Side-chain changes in a minibinder for a Clostridium YopX family protein

The target is a YopX family protein from Clostridium, possibly a single domain of it: MKAKDFTLKVVNEIEDNNFEILNFKPYMSYESFIGCILGGAEILRPTGITDVGGDMIYENYIIEVEELIGDKRKYKCIVQYNDSKARFEAKEIRKDMKYIHVFEILNSLCKLKIIGNIYQNPKLLK

Our starting design is a 64-residue minibinder: GLESVRERIRRLIRERRGNIAELERLLRVVDEFIAAGSPYAADLEEFVDGILRRTEEAADAAAN

A model of the two together, with the target as the first chain:
């Protein structure tokens, strides 16, 4: 990944429970970026994987997964980074149980579509 | 392991049990993970086992 193609996603809380996601690129002013970091803003890690529309999937995004084989199950997941295993995972959103998938496997066998993120689209988590 | 899942997919193709194009795609992914020595082989095995089990259950239900 070239530095010019690297975009940091910074979660900025404007008001209580009102979030914006800021895009910072390496060639932009670091004064604004450092101000966000010193204010405690969360930085979202890119997975390196794009969805069907060509958009990069980031940590804490909500994606729709459609399995390409078999009964073609379709479900919503939260994209998470597992620090202890050093990998991205996708956690299914279900009322009665939680399933966690290795993100790389989903990318190999499923169609992925970004439908939101946990900050701006909390209603997708219910 | 993944080698046993690979053989199960090959058997399903030989027996024409399921969508052949989809099974061939699944086989390619399994082969790629084996060739790469992927650290996610066990996770892929579990994911694929789920797909194959649901596929076989649907086929058995249709036969009844």
């Amino acid at each position: 990944m070239k530095a010019k193609d690297f975009t940091l996603k910074v979660v900025n809380e404007i008001e209580d429970n009102n979030f914006e996601i800021l895009n910072f690129k390496p060639y932009m002013s670091y004064e604004s970026f450092i101000g966000c970091i010193l204010g405690g803003a969360e930085i979202l890690r890119p997975t390196g994987i794009t969805d069907v529309g060509g958009d990069m999937i980031y940590e804490n995004y909500i994606i729709e997964v459609e399995e390409l084989i078999g009964d073609k199950r379709k479900y919503k997941c939260i994209v998470q980074y597992n620090d202890s295993k050093a990998r991205f995972e996708a956690k299914e959103i279900r009322k009665d149980m939680k399933y966690i998938h290795v993100f790389e496997i989903l990318n190999s066998l499923c169609k992925l579509k970004i439908i939101g993120n946990i900050y701006q689209n909390p209603k997708l988590l219910k | 392991g993944l080698e046993s899942v690979r053989e199960r997919i090959r058997r399903l193709i030989r027996e024409r049990r399921g969508n052949i194009a989809e099974l061939e795609r699944l086989l390619r992914v399994v082969d790629e993970f084996i060739a790469a020595g992927s650290p996610y082989a066990a996770d892929l095995e579990e994911f694929v086992d789920g797909i194959l089990r649901r596929t076989e259950e649907a086929a058995d239900a249709a036969a009844n």

The target's site includes a loop from Leu68 to Arg73, a greasy helical patch of Ile105, Leu106 and Leu109, and strand residues such as Glu67, Arg87 and Val102. The binder meets it mainly with its second and third helices. Residues numbered 67 and above are the target's; lower numbers are the binder's. Nothing here has been assayed: structures and binding effects alike are computed. Each candidate is built on the current lead, initially the starting design, and compared with it.

We begin with p.Tyr40Asn and p.Arg54Asp. The binder's loop residue Tyr40 rests against Arg87, Val102 and Glu104, while Arg54, on helix 3, forms salt bridges with Glu67 and Asp71 and lies near Arg73. This candidate is predicted to bind far worse, and has no reliable placement on the target. Plausibly, aspartate is repelled by the acidic pair, and asparagine covers less than the ring did.

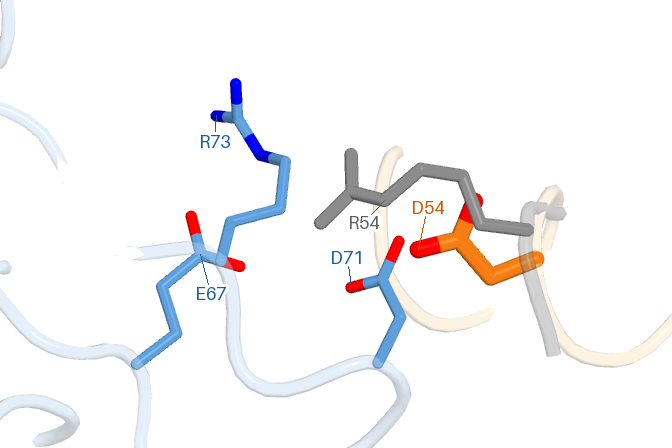
Here p.Arg54Asp is laid onto the lead's pose near Glu67, Asp71 and Arg73, with the old side chain gray, the new one orange and target residues blue. These views use one predicted model apiece and draw its polar contacts as dashes; some don't hold up in repeat predictions, and the text doesn't count them.

Next come p.Arg25Met and p.Tyr40Gly. Arg25, on helix 2, leans on the target's Ile69, and Tyr40 covers the patch around Val102. The pair is predicted to diminish binding sharply. The complex becomes uncertain, perhaps because glycine leaves that patch bare, though Met25 may share the blame.

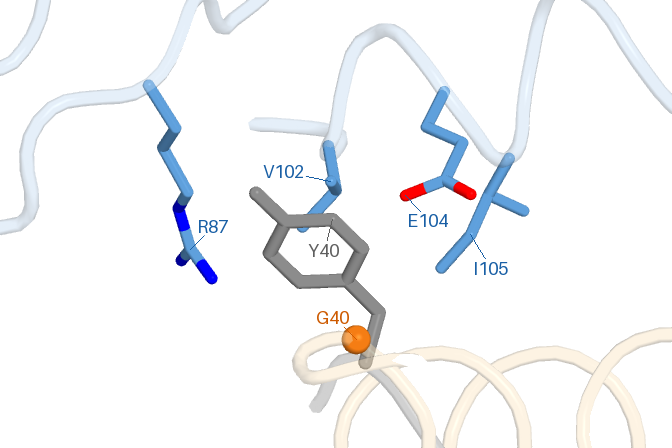
The mutation p.Tyr40Gly is shown beside Arg87, Val102, Glu104 and Ile105.

With p.Arg25Phe and p.Arg54Tyr, aromatic rings replace the arginine beside Ile69 and the one bridging Glu67 and Asp71. The prediction is a severely destabilized complex, with no settled arrangement. Tyrosine cannot supply a positive charge to those acids, which may account for much of the loss.

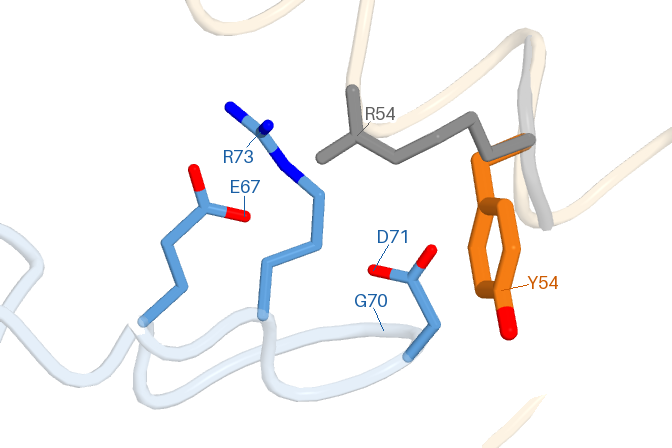
Overlaid on the lead's pose, p.Arg54Tyr appears with Glu67, Gly70, Asp71 and Arg73.

Now consider p.Phe33Trp and p.Leu44Glu. From helices 2 and 3 respectively, Phe33 and Leu44 both touch the target's Ile105. This candidate is predicted to bind worse. Both replacements keep that contact, and Trp33 also reaches Leu109, but a carboxylate against a hydrophobic patch probably pays a price for shedding water.

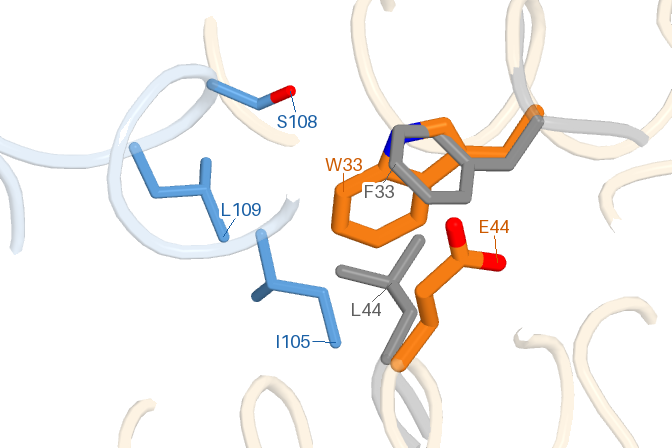
The mutations p.Phe33Trp and p.Leu44Glu are drawn with Ile105, Ser108 and Leu109.

Along helix 3 we try p.Ile51Val and p.Thr55Asp. Ile51 sits against Ile69, and Thr55 only grazes Gly70. Together they are predicted to diminish binding. Val51 still meets Ile69, Asp55 rests on Gly70, and Arg25 gains Leu68, but the binder's Phe47 loses Cys110. Valine may fill less space, and aspartate may be unwelcome near the target's Asp71.

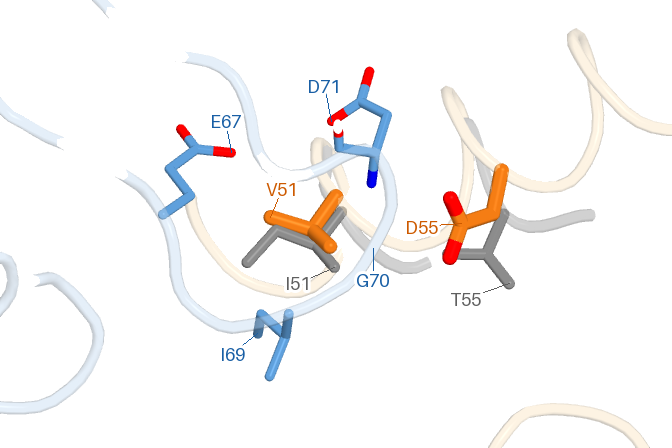
The mutations p.Ile51Val and p.Thr55Asp appear with Glu67, Ile69, Gly70 and Asp71.

The next pair is p.Glu22Trp and p.Phe47Thr. Glu22, on helix 2, touches Ile69, hydrogen-bonds to the Gly70 backbone and forms a salt bridge with Lys72. Phe47, on helix 3, nestles among Glu67, His101, Ile105, Leu106, Leu109 and Cys110. Predicted binding is far worse, and no dependable pose emerges. Either mutation could be responsible, since one removes a charged anchor and the other likely leaves a pocket underfilled.

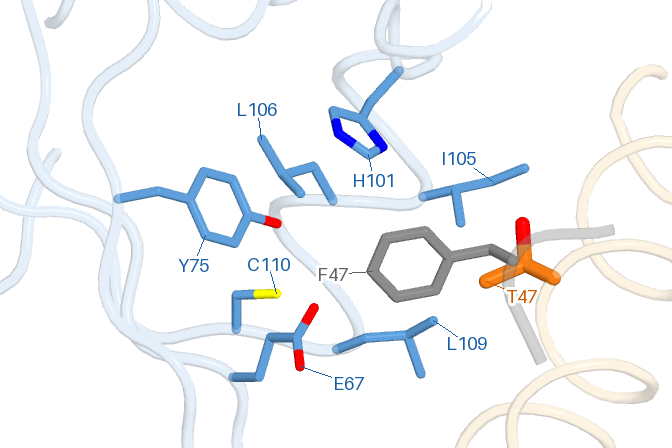
The mutation p.Phe47Thr is shown among Glu67, Tyr75, His101, Ile105, Leu106, Leu109 and Cys110.

What about p.Asp43Ala with p.Phe47Leu? Asp43, on helix 3, pairs with Arg87 and touches Val102, while Phe47 occupies its pocket. These mutations are predicted to destabilize the complex greatly, leaving the binder's position unresolved. Alanine cannot form the salt bridge, and leucine, although hydrophobic, may be a poor stand-in for a flat ring.

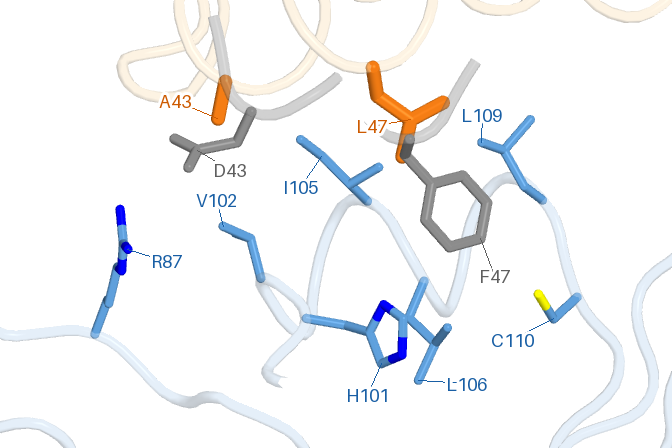
The mutations p.Phe47Leu and p.Asp43Ala are seen with Arg87, His101, Val102 and the helix around Leu106.

We turn to p.Asp43Glu and p.Leu44Ile, at the acid facing Arg87 and the leucine facing Ile105. The candidate is predicted to bind worse. Both positions keep their partners, while the binder's Phe33 gains Ser108 and its Leu26 loses Leu109. Isoleucine's branching close to the backbone may shift the fit, but the contacts do not settle it.

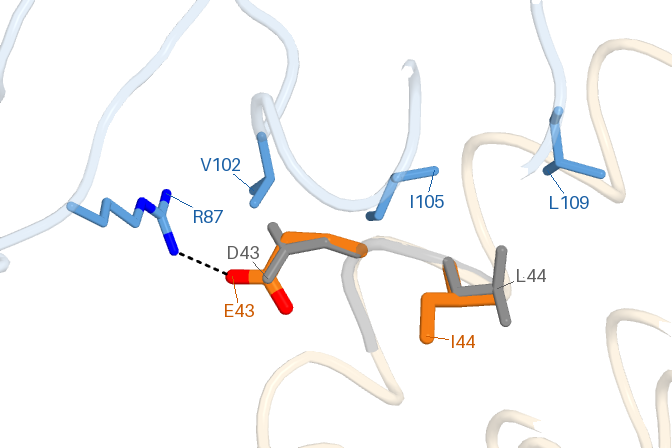
The mutations p.Asp43Glu and p.Leu44Ile are drawn with Arg87, Val102, Ile105 and Leu109.

Then come p.Phe33Asn and p.Arg54Glu, replacing a ring against Ile105 and the partner of Glu67 and Asp71. They are predicted to diminish binding drastically, and the docking is unclear. As with aspartate, an acid at 54 probably repels its neighbors, while Asn33 gives up hydrophobic cover.

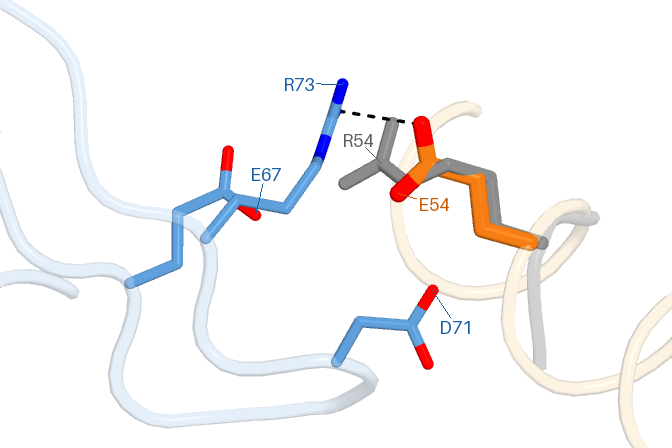
The mutation p.Arg54Glu is shown near Glu67, Asp71 and Arg73.

Take p.Phe33Tyr with p.Asp43Ile, where the old residues meet Ile105, and Arg87 and Val102, respectively. The pair is predicted to destabilize the complex. Tyr33 adds hydrogen bonds to Ser108 and the Glu104 backbone, and Ile43 touches Val102 and Ile105. However, the Arg87 salt bridge is gone, Phe47 loses Glu67 and Ile105, and Leu26 loses Leu109. Those losses may outweigh the gains.

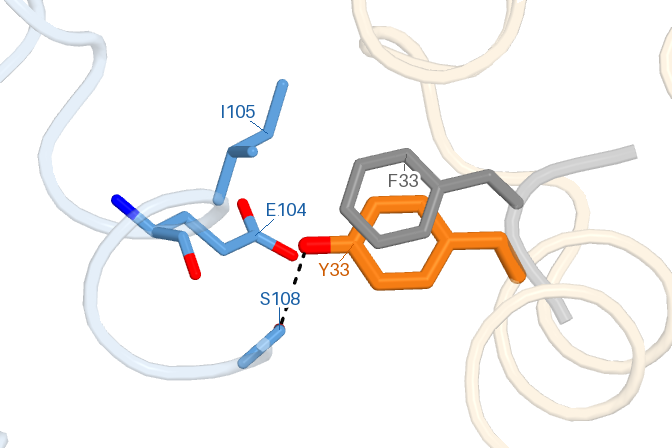
The mutation p.Phe33Tyr appears beside Glu104, Ile105 and Ser108.

The mutations p.Asp43Thr and p.Arg54Lys alter the residues that pair with Arg87 and with Glu67 and Asp71. This candidate is predicted to bind much worse, without a trustworthy pose. Threonine drops the negative charge. Lysine stays positive, but may not span both acids as arginine's broad tip does.

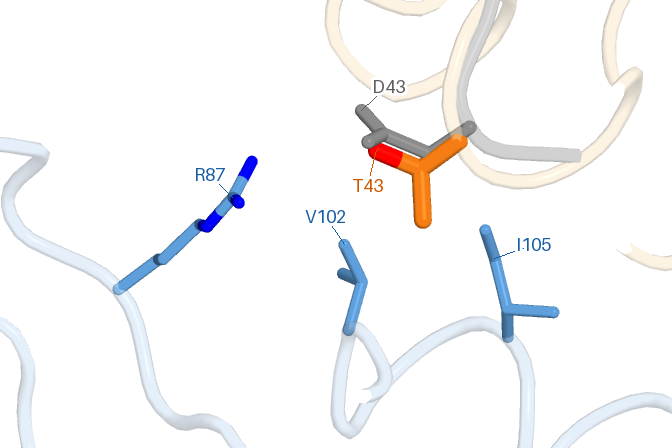
Laid onto the lead's pose, p.Asp43Thr is shown with Arg87, Val102 and Ile105.

Next are p.Leu26Phe and p.Leu44Phe. Leu26, on helix 2, lies between Ile69 and Leu109, and Leu44 touches Ile105. The swap is predicted to diminish binding. Phe44 additionally reaches Leu109, but Phe26 loses it, and the binder's Glu22 loses both Ile69 and its hydrogen bond to Gly70. The added bulk may nudge helix 2 out of place.

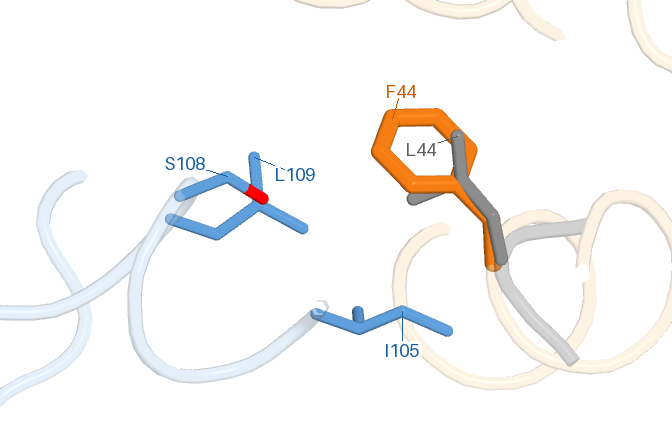
The mutation p.Leu44Phe is drawn with Ile105, Ser108 and Leu109.

With p.Leu26Asn and p.Leu44Glu, we change those same leucines, which cover Ile69, Leu109 and Ile105. The complex is predicted to be heavily destabilized, and its geometry is uncertain. Polar groups probably make poor partners for these greasy target residues.

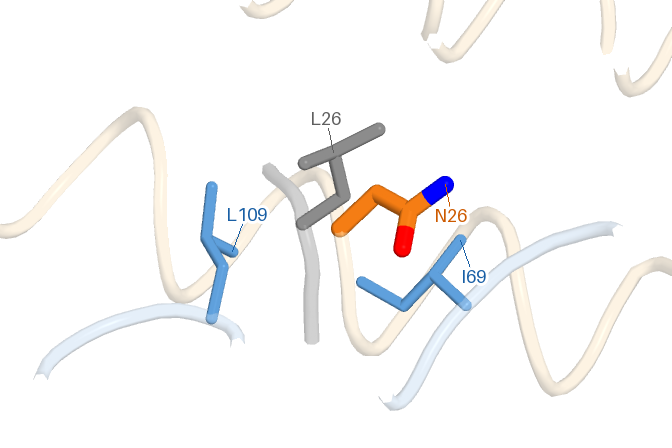
Superimposed on the lead's pose, p.Leu26Asn sits by Ile69 and Leu109.

Now we have p.Val29Trp and p.Phe47Tyr. Val29, on helix 2, touches Leu109, which also lines the pocket holding Phe47. This candidate is predicted to bind worse. Its placement is doubtful, so we can only infer that tryptophan crowds the interface or that the pocket dislikes a hydroxyl.

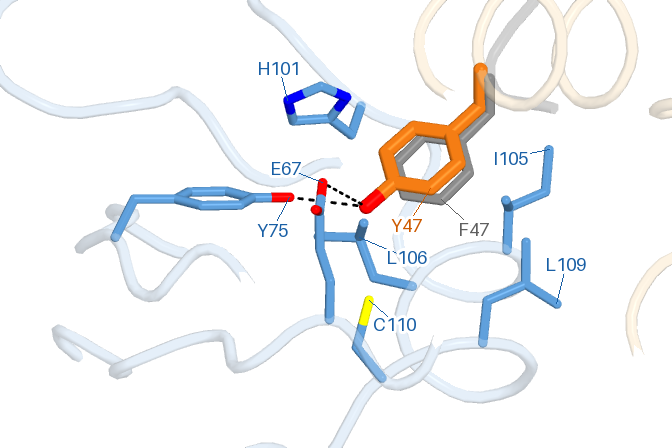
The mutation p.Phe47Tyr is shown among Glu67, Tyr75, His101, Ile105, Leu106, Leu109 and Cys110.

Consider p.Phe33Tyr with p.Gly37Arg. Phe33 rests on Ile105, whereas Gly37, in a binder loop, has no steady target contact. The pair is predicted to boost binding, and becomes the current lead. Tyr33 keeps Ile105 and hydrogen-bonds to Ser108, this time with the acid at 43 retained. That bond may help, but Arg37, despite making no lasting contact, could contribute indirectly.

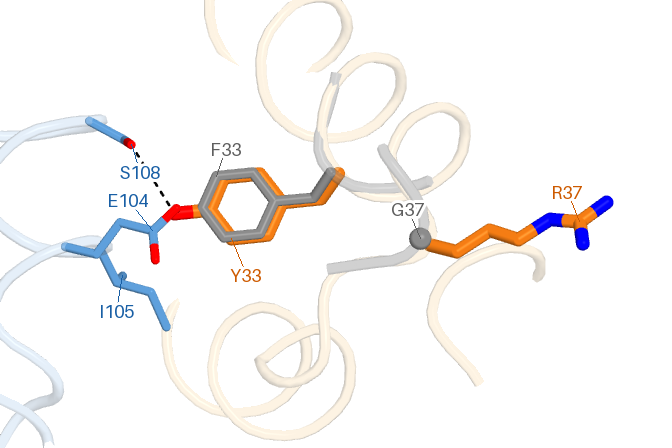
The mutations p.Phe33Tyr and p.Gly37Arg are shown with Glu104, Ile105 and Ser108.

On that background we try p.Asp43Glu and p.Thr55Ile. In the current lead, Asp43 touches Val102 without bridging to Arg87, and Thr55 just brushes Gly70 and Asp71. The candidate is predicted to bind better, so both mutations are carried forward. Glu43 restores the salt bridge, perhaps through its longer reach, and Ile55 settles against Gly70. Glu43 also appeared in a losing pair, so we cannot credit it alone.

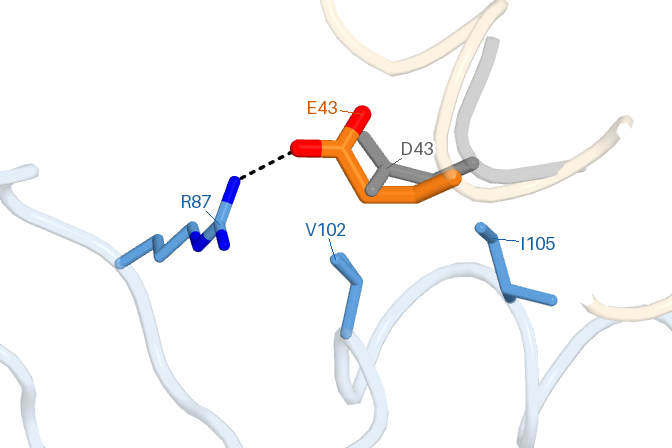
The mutation p.Asp43Glu is drawn with Arg87, Val102 and Ile105.

Next come p.Arg25Gln and p.Val29Met. Arg25 now only skims Leu68, and Val29 touches Leu109. These mutations are predicted to destabilize the complex. Gln25 remains marginal, while Met29 keeps Leu109 and adds Ser108. The contacts offer no clear explanation, although this spot may prefer a compact side chain.

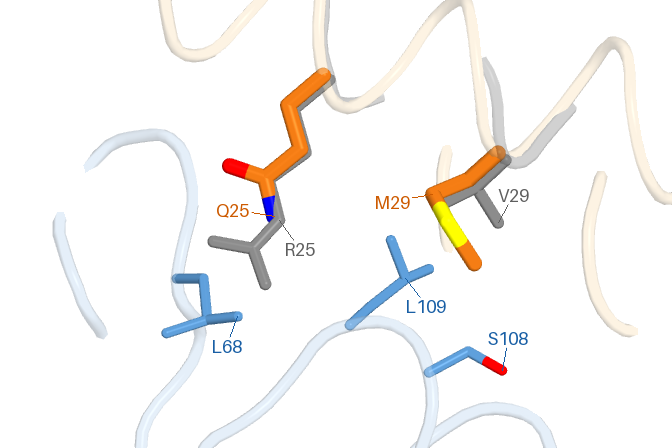
The mutations p.Val29Met and p.Arg25Gln appear with Leu68, Ser108 and Leu109.

We then try p.Glu22Gln and p.Glu43Asp, changing the acids that pair with Lys72 and Arg87. The candidate is predicted to bind far worse. Gln22 keeps Ile69 and the Gly70 hydrogen bond but loses the Lys72 salt bridge. Asp43 retains its partners, while Arg54 fits less closely against Asp71. The missing charge at 22 is a likely cause, though the shorter acid may matter too.

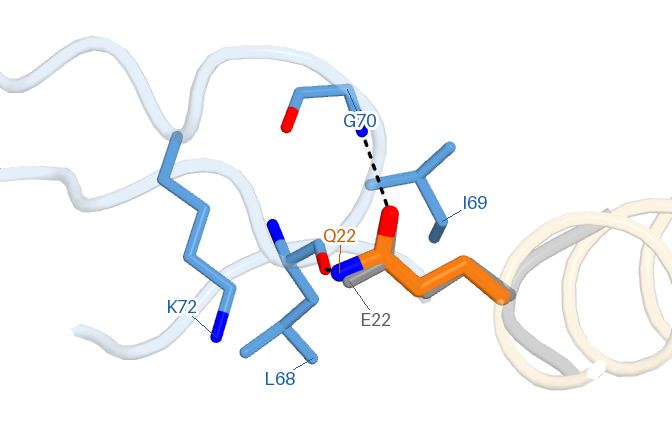
The mutation p.Glu22Gln is shown beside Leu68, Ile69, Gly70 and Lys72.

The best design overall carries p.Phe33Tyr, p.Gly37Arg, p.Asp43Glu and p.Thr55Ile, and is predicted to bind far better than the start, with a confidently modelled interface. Its sequence is: GLESVRERIRRLIRERRGNIAELERLLRVVDEYIAARSPYAAELEEFVDGILRRIEEAADAAAN

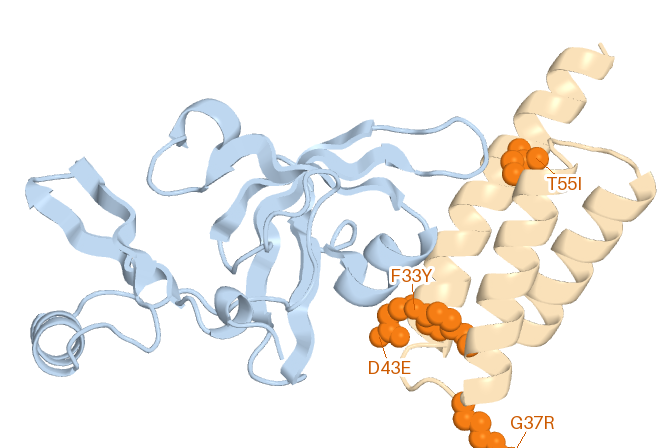
The whole final complex shows the target in pale blue, the binder in pale orange, and side chains that differ from the start as orange spheres.

So what does this target want? Since mutations always came in pairs, each preference is an inference. The predictions favor a hydrophobic center: binder Phe47 in the pocket by Leu106 and Cys110, with Leu26, Val29, Leu44 and Ile51 covering Ile69, Ile105 and Leu109, and Ile55 against Gly70. They favor tyrosine at 40, over Val102, and at 33, against Ile105, although the Ser108 hydrogen bond does not persist in the final model. Around the rim they favor matched charges: Glu22 for Lys72, Glu43 for Arg87, and arginine at 54 for Glu67 and Asp71.

The predictions argue against neutralizing or reversing those charges, shrinking the rings at 33, 40 and 47, and putting polar groups against the greasy patch. They also discourage extra bulk at 26, 29 and 44, even where a larger side chain reaches more of the target.